# Side-chain swaps in a minibinder against YfaX

The target was YfaX, an HTH-type transcriptional regulator from Enterobacterales.

Target sequence: MLESTKVPALTRAIEILNLIGRIGPCSAATIIAELGIPKSTVYLLLGELKKQRFISMDNQDNYCLWTKLVELAGQALSKMDLRELARPRLTRLME

Starting binder: DDDDDDADDAARRLANALAKLLKMAIPSFARSEEEVDDPAAKNFVRVFRFLSSSQKRKIAKELEKVAKTSKQPLIKELYEELKKIVEAQ

Structure prediction before any mutation:
Amino acid sequence: MLESTKVPALTRAIEILNLIGRIGPCSAATIIAELGIPKSTVYLLLGELKKQRFISMDNQDNYCLWTKLVELAGQALSKMDLRELARPRLTRLME
Amino acid sequence: DDDDDDADDAARRLANALAKLLKMAIPSFARSEEEVDDPAAKNFVRVFRFLSSSQKRKIAKELEKVAKTSKQPLIKELYEELKKIVEAQ
Repeated sequence: MLESTKVPALTRAIEILNLIGRIGPCSAATIIAELGIPKSTVYLLLGELKKQRFISMDNQDNYCLWTKLVELAGQALSKMDLRELARPRLTRLME
Repeated sequence: DDDDDDADDAARRLANALAKLLKMAIPSFARSEEEVDDPAAKNFVRVFRFLSSSQKRKIAKELEKVAKTSKQPLIKELYEELKKIVEAQ
């Protein structure tokens, strides 16, 4: 919640990303209305998120999630031991 | 027994979420004002390799539609890499 955060700009940026993920591409006006964040703050955050490639603007002036998310997912997978995710956990039960 | 089923279930749920992520990204490749860059394409392939065989075929088919009309050489290269991976299965 915004009231419980010490880093409001980060919290608000995360809320914007979560909103776009939930409802799909949406306009700045929709983001302002849904989150109740001041207009000037929303535009500053959208600018930074777009600069960092977390979002992009489509040809209808809607913001959509963009390639930084794919990049982070691929990087996370490359560091993950996927065999640990599938490894049986029966040792204690079988003894 | 439940531990083995839980691990397989977790891997399947992760593959499903990653497939949805790639499916969400593909239409944006055609519509975005910005170009896909090398790190994005590289990690797209990493995510793609985690998917099931049927998910890979579906994602490659969807990217093919975008690659046919894209002006970005990297999107065409990305499609060719996905096609190669699918054909090797």

All structures and effects on binding described here were computed, not measured.

## The first helix and the connecting loop

In step 1, p.Leu14Met + p.Glu33Ala left predicted binding about the same. Binder Met14 settled against target Met80, which leucine had only grazed. In the loop, Ala33 lost the backbone hydrogen bond to target Met57 but removed a negative charge near target Asp61. Gains and losses may have cancelled, and the starting design remained the baseline.

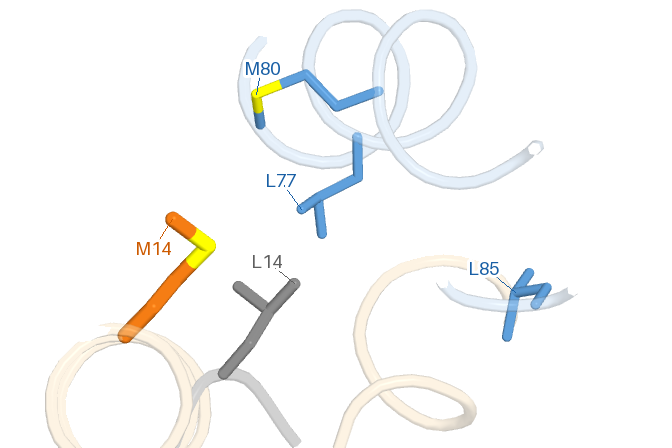
The p.Leu14Met swap, with the old side chain gray, the new one orange and target Leu77, Met80 and Leu85 blue. Dashes in these pictures mark polar contacts in a single prediction; some don't hold up in repeat predictions, and the text doesn't count them.

Step 2, p.Leu21Tyr + p.Arg31His, made little difference to the modelled interface and was not kept. Binder Tyr21 retained leucine's contacts with target Leu69 and Val70, reached Leu65 and hydrogen-bonded to the Trp66 backbone. Shorter and mostly uncharged, His31 gave up the salt bridge to target Asp58, perhaps offsetting those gains.

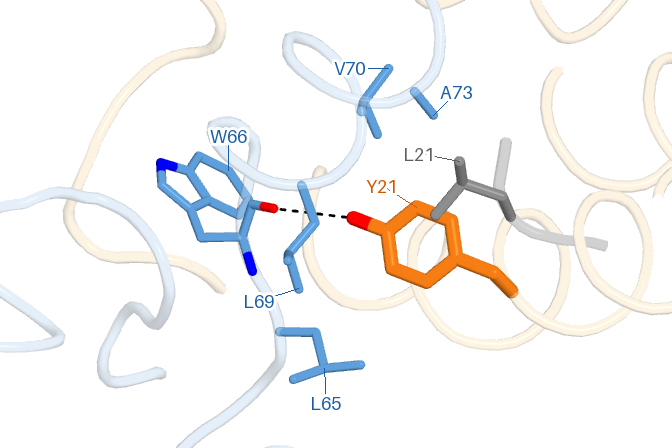
The p.Leu21Tyr swap beside target Leu65, Trp66, Leu69, Val70 and Ala73.

With p.Leu22Val + p.Arg46Asn, step 3 was predicted to weaken binding greatly. Binder Leu22 had touched target Val70, while Arg46, in the second helix, had lain along target Gly74 and Ser78. Both replacements had less reach, but the variant could not be placed reliably, so the cause stayed unclear.

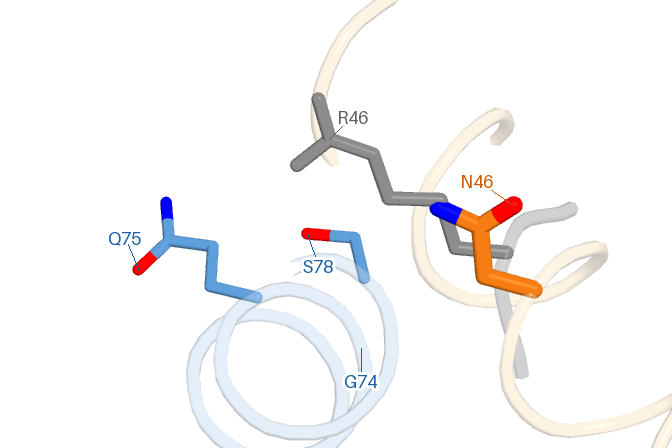
The p.Arg46Asn swap near target Gly74, Gln75 and Ser78.

Step 4 made p.Ser32Thr alone, and the modelled interface deteriorated sharply, leaving no trustworthy binding arrangement. Serine in the binder's loop had hydrogen-bonded to target Ser56 while resting against Trp66. Threonine also has a hydroxyl, so its extra methyl may have disturbed a close fit.

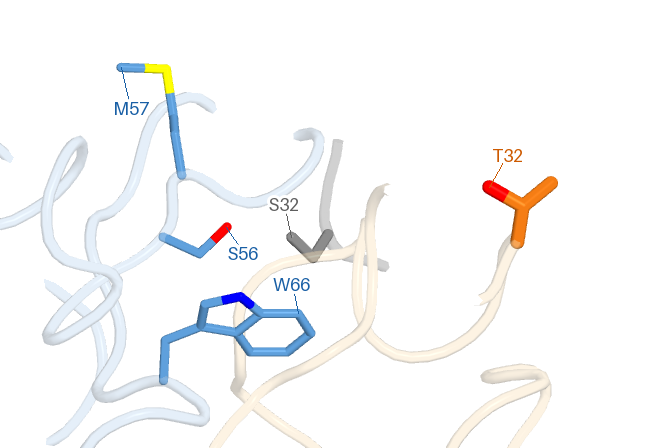
The p.Ser32Thr variant laid onto the earlier pose, with target Ser56, Met57 and Trp66.

## The second helix at target Glu71

Step 5, p.Pro39Glu + p.Asn43Gln, was predicted to strengthen binding and became the baseline. Binder Glu39 touched target Glu71, as proline had. The longer Gln43 kept asparagine's contacts with target Glu71 and Gly74 and its hydrogen bond to the Gln75 backbone, and added Val70. Extra reach or the removal of a helix proline could have helped, but the two swaps were not separated.

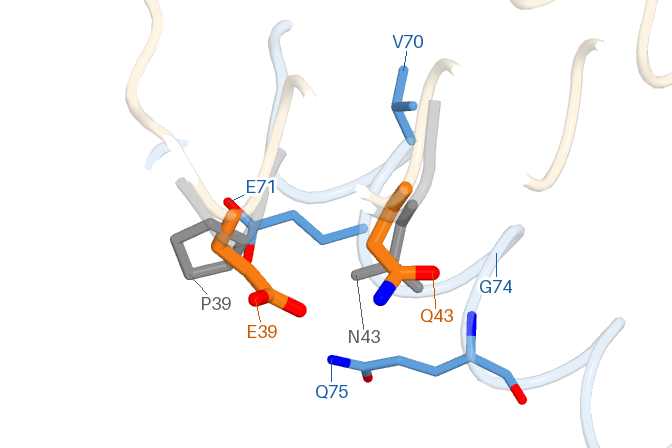
The p.Asn43Gln + p.Pro39Glu swaps with target Val70, Glu71, Gly74 and Gln75.

## Around target Trp66 and the neighbouring strand

Predicted binding weakened greatly with p.Ser32Trp in step 6. Binder Trp32 still touched target Trp66, but the hydrogen bond to Ser56 disappeared, as did the salt bridge from binder Asp37 to target Arg53. Together with threonine, this suggested a position needing a small, well-placed hydroxyl.

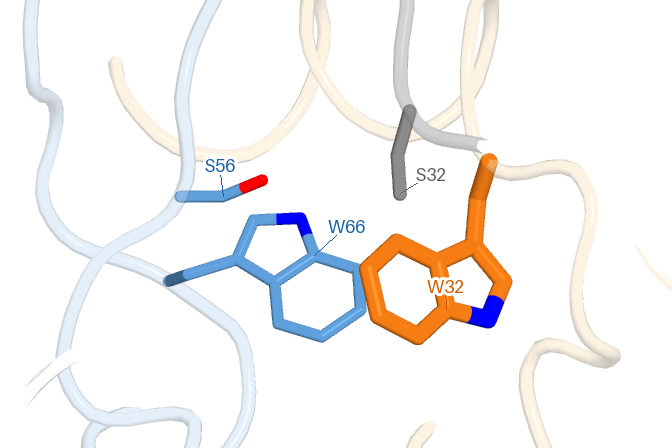
The p.Ser32Trp swap beside target Ser56 and Trp66, with the old binder laid onto the new pose.

In step 7, p.Leu21Phe + p.Glu33His, the modelled interface deteriorated. Binder Phe21 met the same target residues as leucine, Leu69 and Val70. His33 preserved the backbone bond to target Met57 and added a hydrogen bond to Asn59. These contacts did not explain the decline, and the baseline stood.

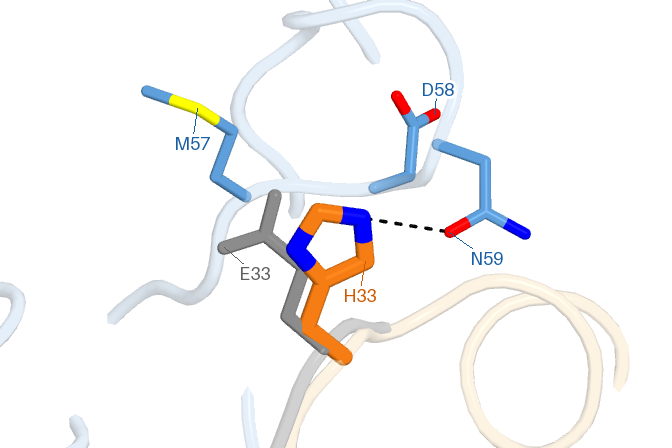
The p.Glu33His swap along target Met57, Asp58 and Asn59.

Step 8 combined p.Glu33Asp + p.Val47Thr and was predicted to weaken binding severely, with no dependable placement on the target. Aspartate shortened the binder residue whose backbone had bonded to target Met57. Threonine put a hydroxyl where binder Val47 had met the nonpolar target Ala73. Burying a polar group can be costly, though either swap could have been responsible.

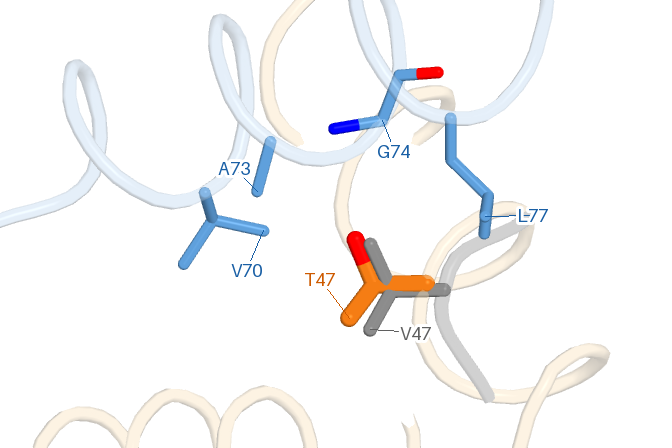
The p.Val47Thr variant laid onto the earlier pose, with target Val70, Ala73, Gly74 and Leu77.

The pair p.Asp3Ser + p.Glu34Val, in step 9, made the modelled interface deteriorate markedly. Binder position 3 had no stable contact before or after. Val34 still touched target Trp66 but could not replace glutamate's salt bridge to Lys50, and nearby binder Ser32 lost its hold on target Ser56 and Trp66. The loop swap was therefore the likelier cause.

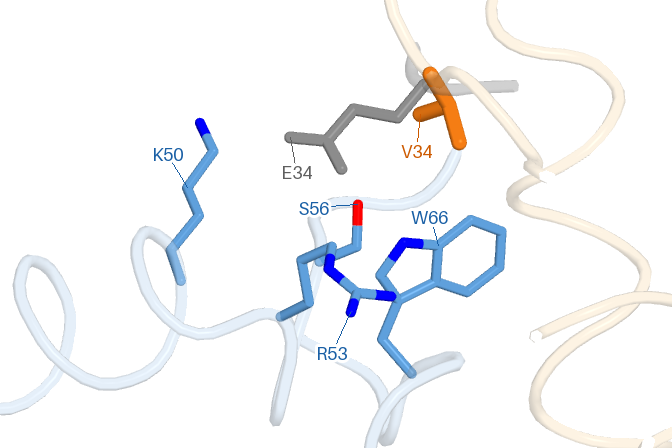
The p.Glu34Val swap among target Lys50, Arg53, Ser56 and Trp66.

For step 10, p.Ser28Tyr + p.Ala40His, predicted binding was far weaker. Two small binder residues had sat directly against the target, Ser28 at Trp66 and Ala40 at Thr67. Rings may have crowded either site, but the variant's position was too uncertain to tell.

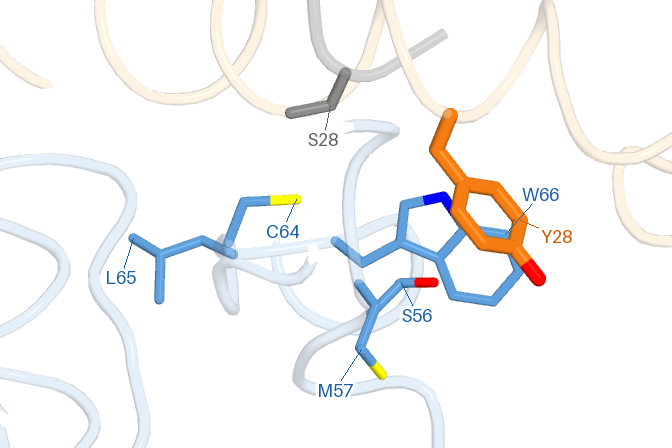
The p.Ser28Tyr swap near target Ser56, Met57, Cys64, Leu65 and Trp66.

## Contacts along both helices

Step 11, p.Gln43Asn + p.Ser52Thr, was predicted to weaken binding and was dropped. Binder Asn43 kept all of glutamine's target partners, including Val70, and position 52 had no lasting contact in either form. The result was consistent with a preference for glutamine, although the contacts offered no explanation.

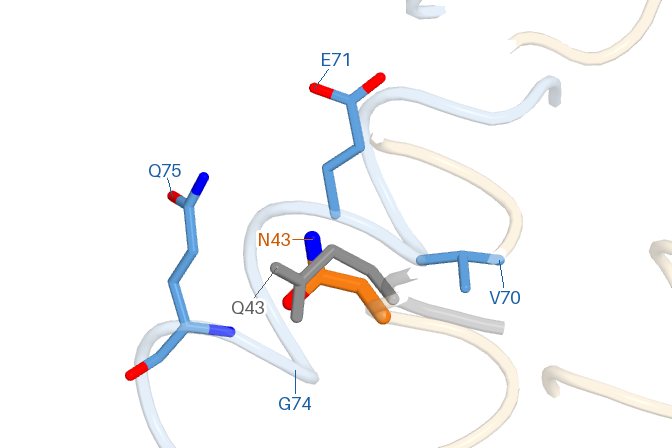
The p.Gln43Asn swap with target Val70, Glu71, Gly74 and Gln75.

With p.Asp1Ser + p.Ser28Asn in step 12, the modelled interface improved greatly, giving a new baseline. Binder Asn28 kept serine's contact with target Trp66, added Cys64 and hydrogen-bonded to the Leu65 backbone. Binder Arg31 also gained contacts with target Pro25 and Cys64. Position 1 formed no stable contact either way, so the amide at 28 probably mattered more.

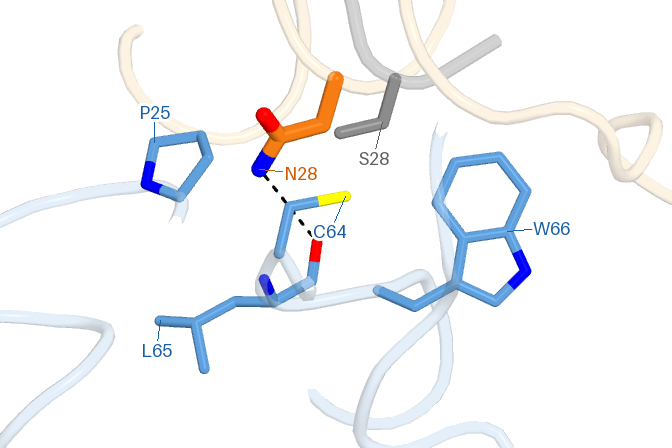
The p.Ser28Asn swap with target Pro25, Cys64, Leu65 and Trp66.

On its own, p.Glu39Asn was predicted to weaken binding in step 13. Binder Asn39 formed a hydrogen bond to target Glu71, where glutamate had simply touched it, so the contacts did not account for the loss. Asparagine's lower helix propensity than glutamate may have outweighed the new bond, and Glu39 stayed.

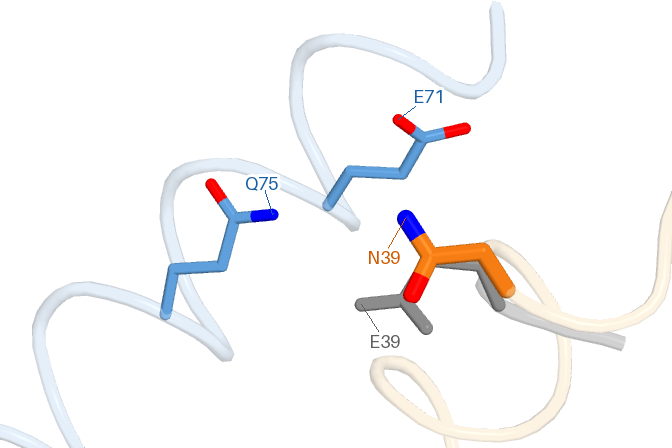
The p.Glu39Asn swap beside target Glu71 and Gln75.

Step 14 introduced p.Asp8His + p.Leu22Tyr, and the modelled interface deteriorated substantially. Binder His8 merely brushed target Leu85, while Tyr22 met Val70 more fully than leucine had. Elsewhere, binder Met24 left target Leu65, binder Arg31 left target Cys64, and the backbone bond to target Met57 vanished. The larger ring may have shifted the helix.

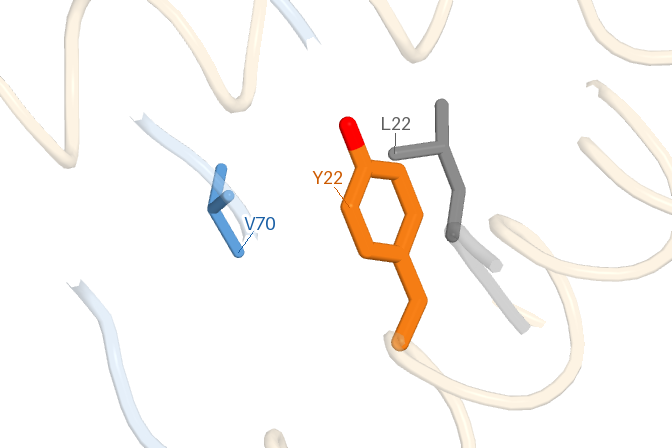
The p.Leu22Tyr swap next to target Val70.

A large loss of predicted binding followed p.Asp5Asn + p.Asn28Asp in step 15. Binder position 5 made no stable contact in either form. Asp28 still touched target Cys64 and Trp66 but lost the bond to the Leu65 backbone, and binder Arg31 lost contacts with target Pro25, Asp58 and Cys64. Aspartate matches asparagine's shape but lacks its side-chain hydrogen-bond donor, a plausible reason for the difference.

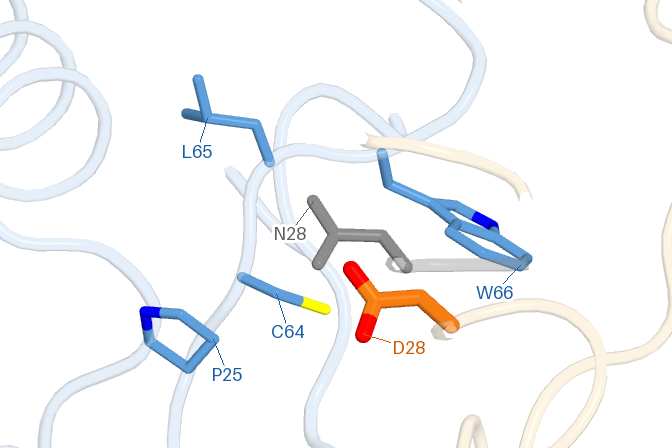
The p.Asn28Asp swap with target Pro25, Cys64, Leu65 and Trp66.

## The patch at target Leu65 and Val70

Step 16, p.Ala25Ile, was predicted to strengthen binding and was carried forward as the baseline. Alanine in the binder's first helix had scarcely reached target Val70, whereas isoleucine nestled against Leu65, Trp66 and Val70. Binder Leu22 also firmed up its contact with target Val70. The branched side chain appeared to fill a hydrophobic gap without displacing its neighbours.

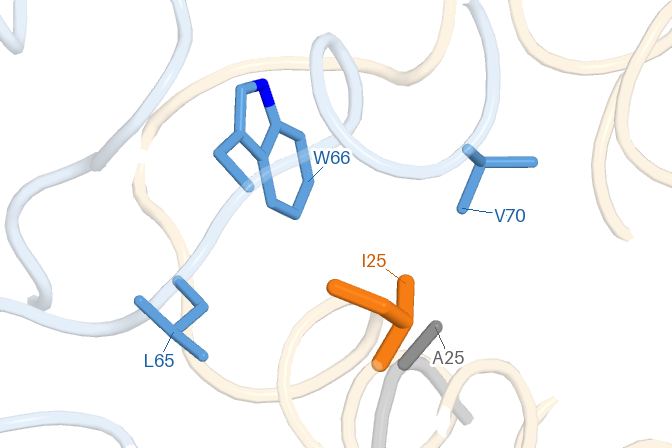
The p.Ala25Ile swap against target Leu65, Trp66 and Val70.

After p.Ile25Phe + p.Ser32Thr in step 17, the modelled interface deteriorated. Binder Phe25 additionally reached target Leu69, but binder Leu21 lost target Leu69 and Val70, and binder Leu22 lost target Val70, suggesting overfilling. Thr32 touched target Asp58 and Trp66 but lacked the hydrogen bond to Ser56. Since that swap had been harmful alone, phenylalanine could not be assigned the blame.

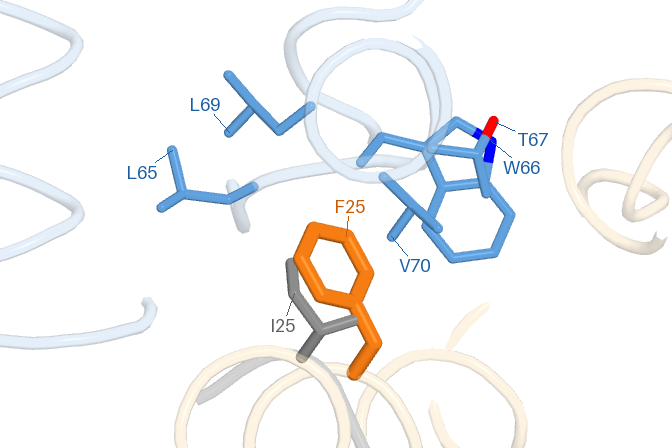
The p.Ile25Phe swap with target Leu65, Trp66, Thr67, Leu69 and Val70.

## The interface as a whole

The best design came from step 16 and carried p.Asp1Ser + p.Ala25Ile + p.Ser28Asn + p.Pro39Glu + p.Asn43Gln. Its interface was modelled with confidence, and it was predicted to bind far more strongly than the starting design.

Final binder: SDDDDDADDAARRLANALAKLLKMIIPNFARSEEEVDDEAAKQFVRVFRFLSSSQKRKIAKELEKVAKTSKQPLIKELYEELKKIVEAQ

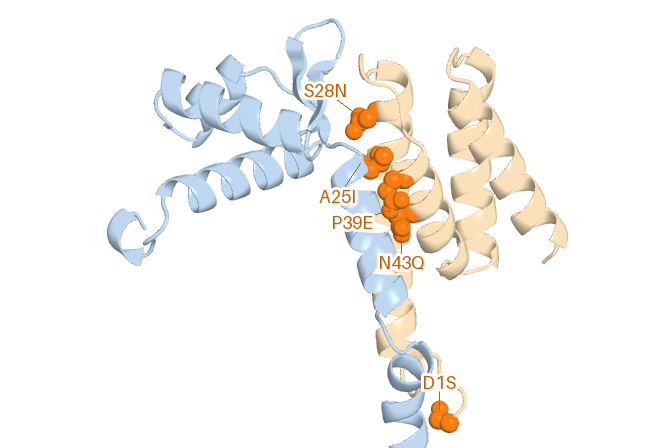
The final complex, with the target pale blue, the binder pale orange and side chains that differ from the start as orange spheres.

The predictions favored a close nonpolar fit around target Leu65, Trp66, Leu69 and Val70, supplied by binder Leu21, Leu22 and Ile25. Binder Leu18, Val47 and Phe50 extended this surface to target Leu77.

Around it, they favored precisely placed polar groups on the binder: an amide at 28 for the target's Leu65 backbone, serine at 32 for target Ser56, and Arg31 and Glu34 for salt bridges to target Asp58 and Lys50. In the second helix, Glu39 with Gln43 was the preferred pairing near target Glu71.

The clearest swaps to avoid were threonine or tryptophan at binder position 32 and asparagine at 39. Evidence from paired swaps also argued against aspartate or tyrosine at 28, losing the acid at 34, resizing Leu22 and making Val47 polar. Added contacts did not reliably improve predicted binding, particularly when neighbouring residues lost theirs.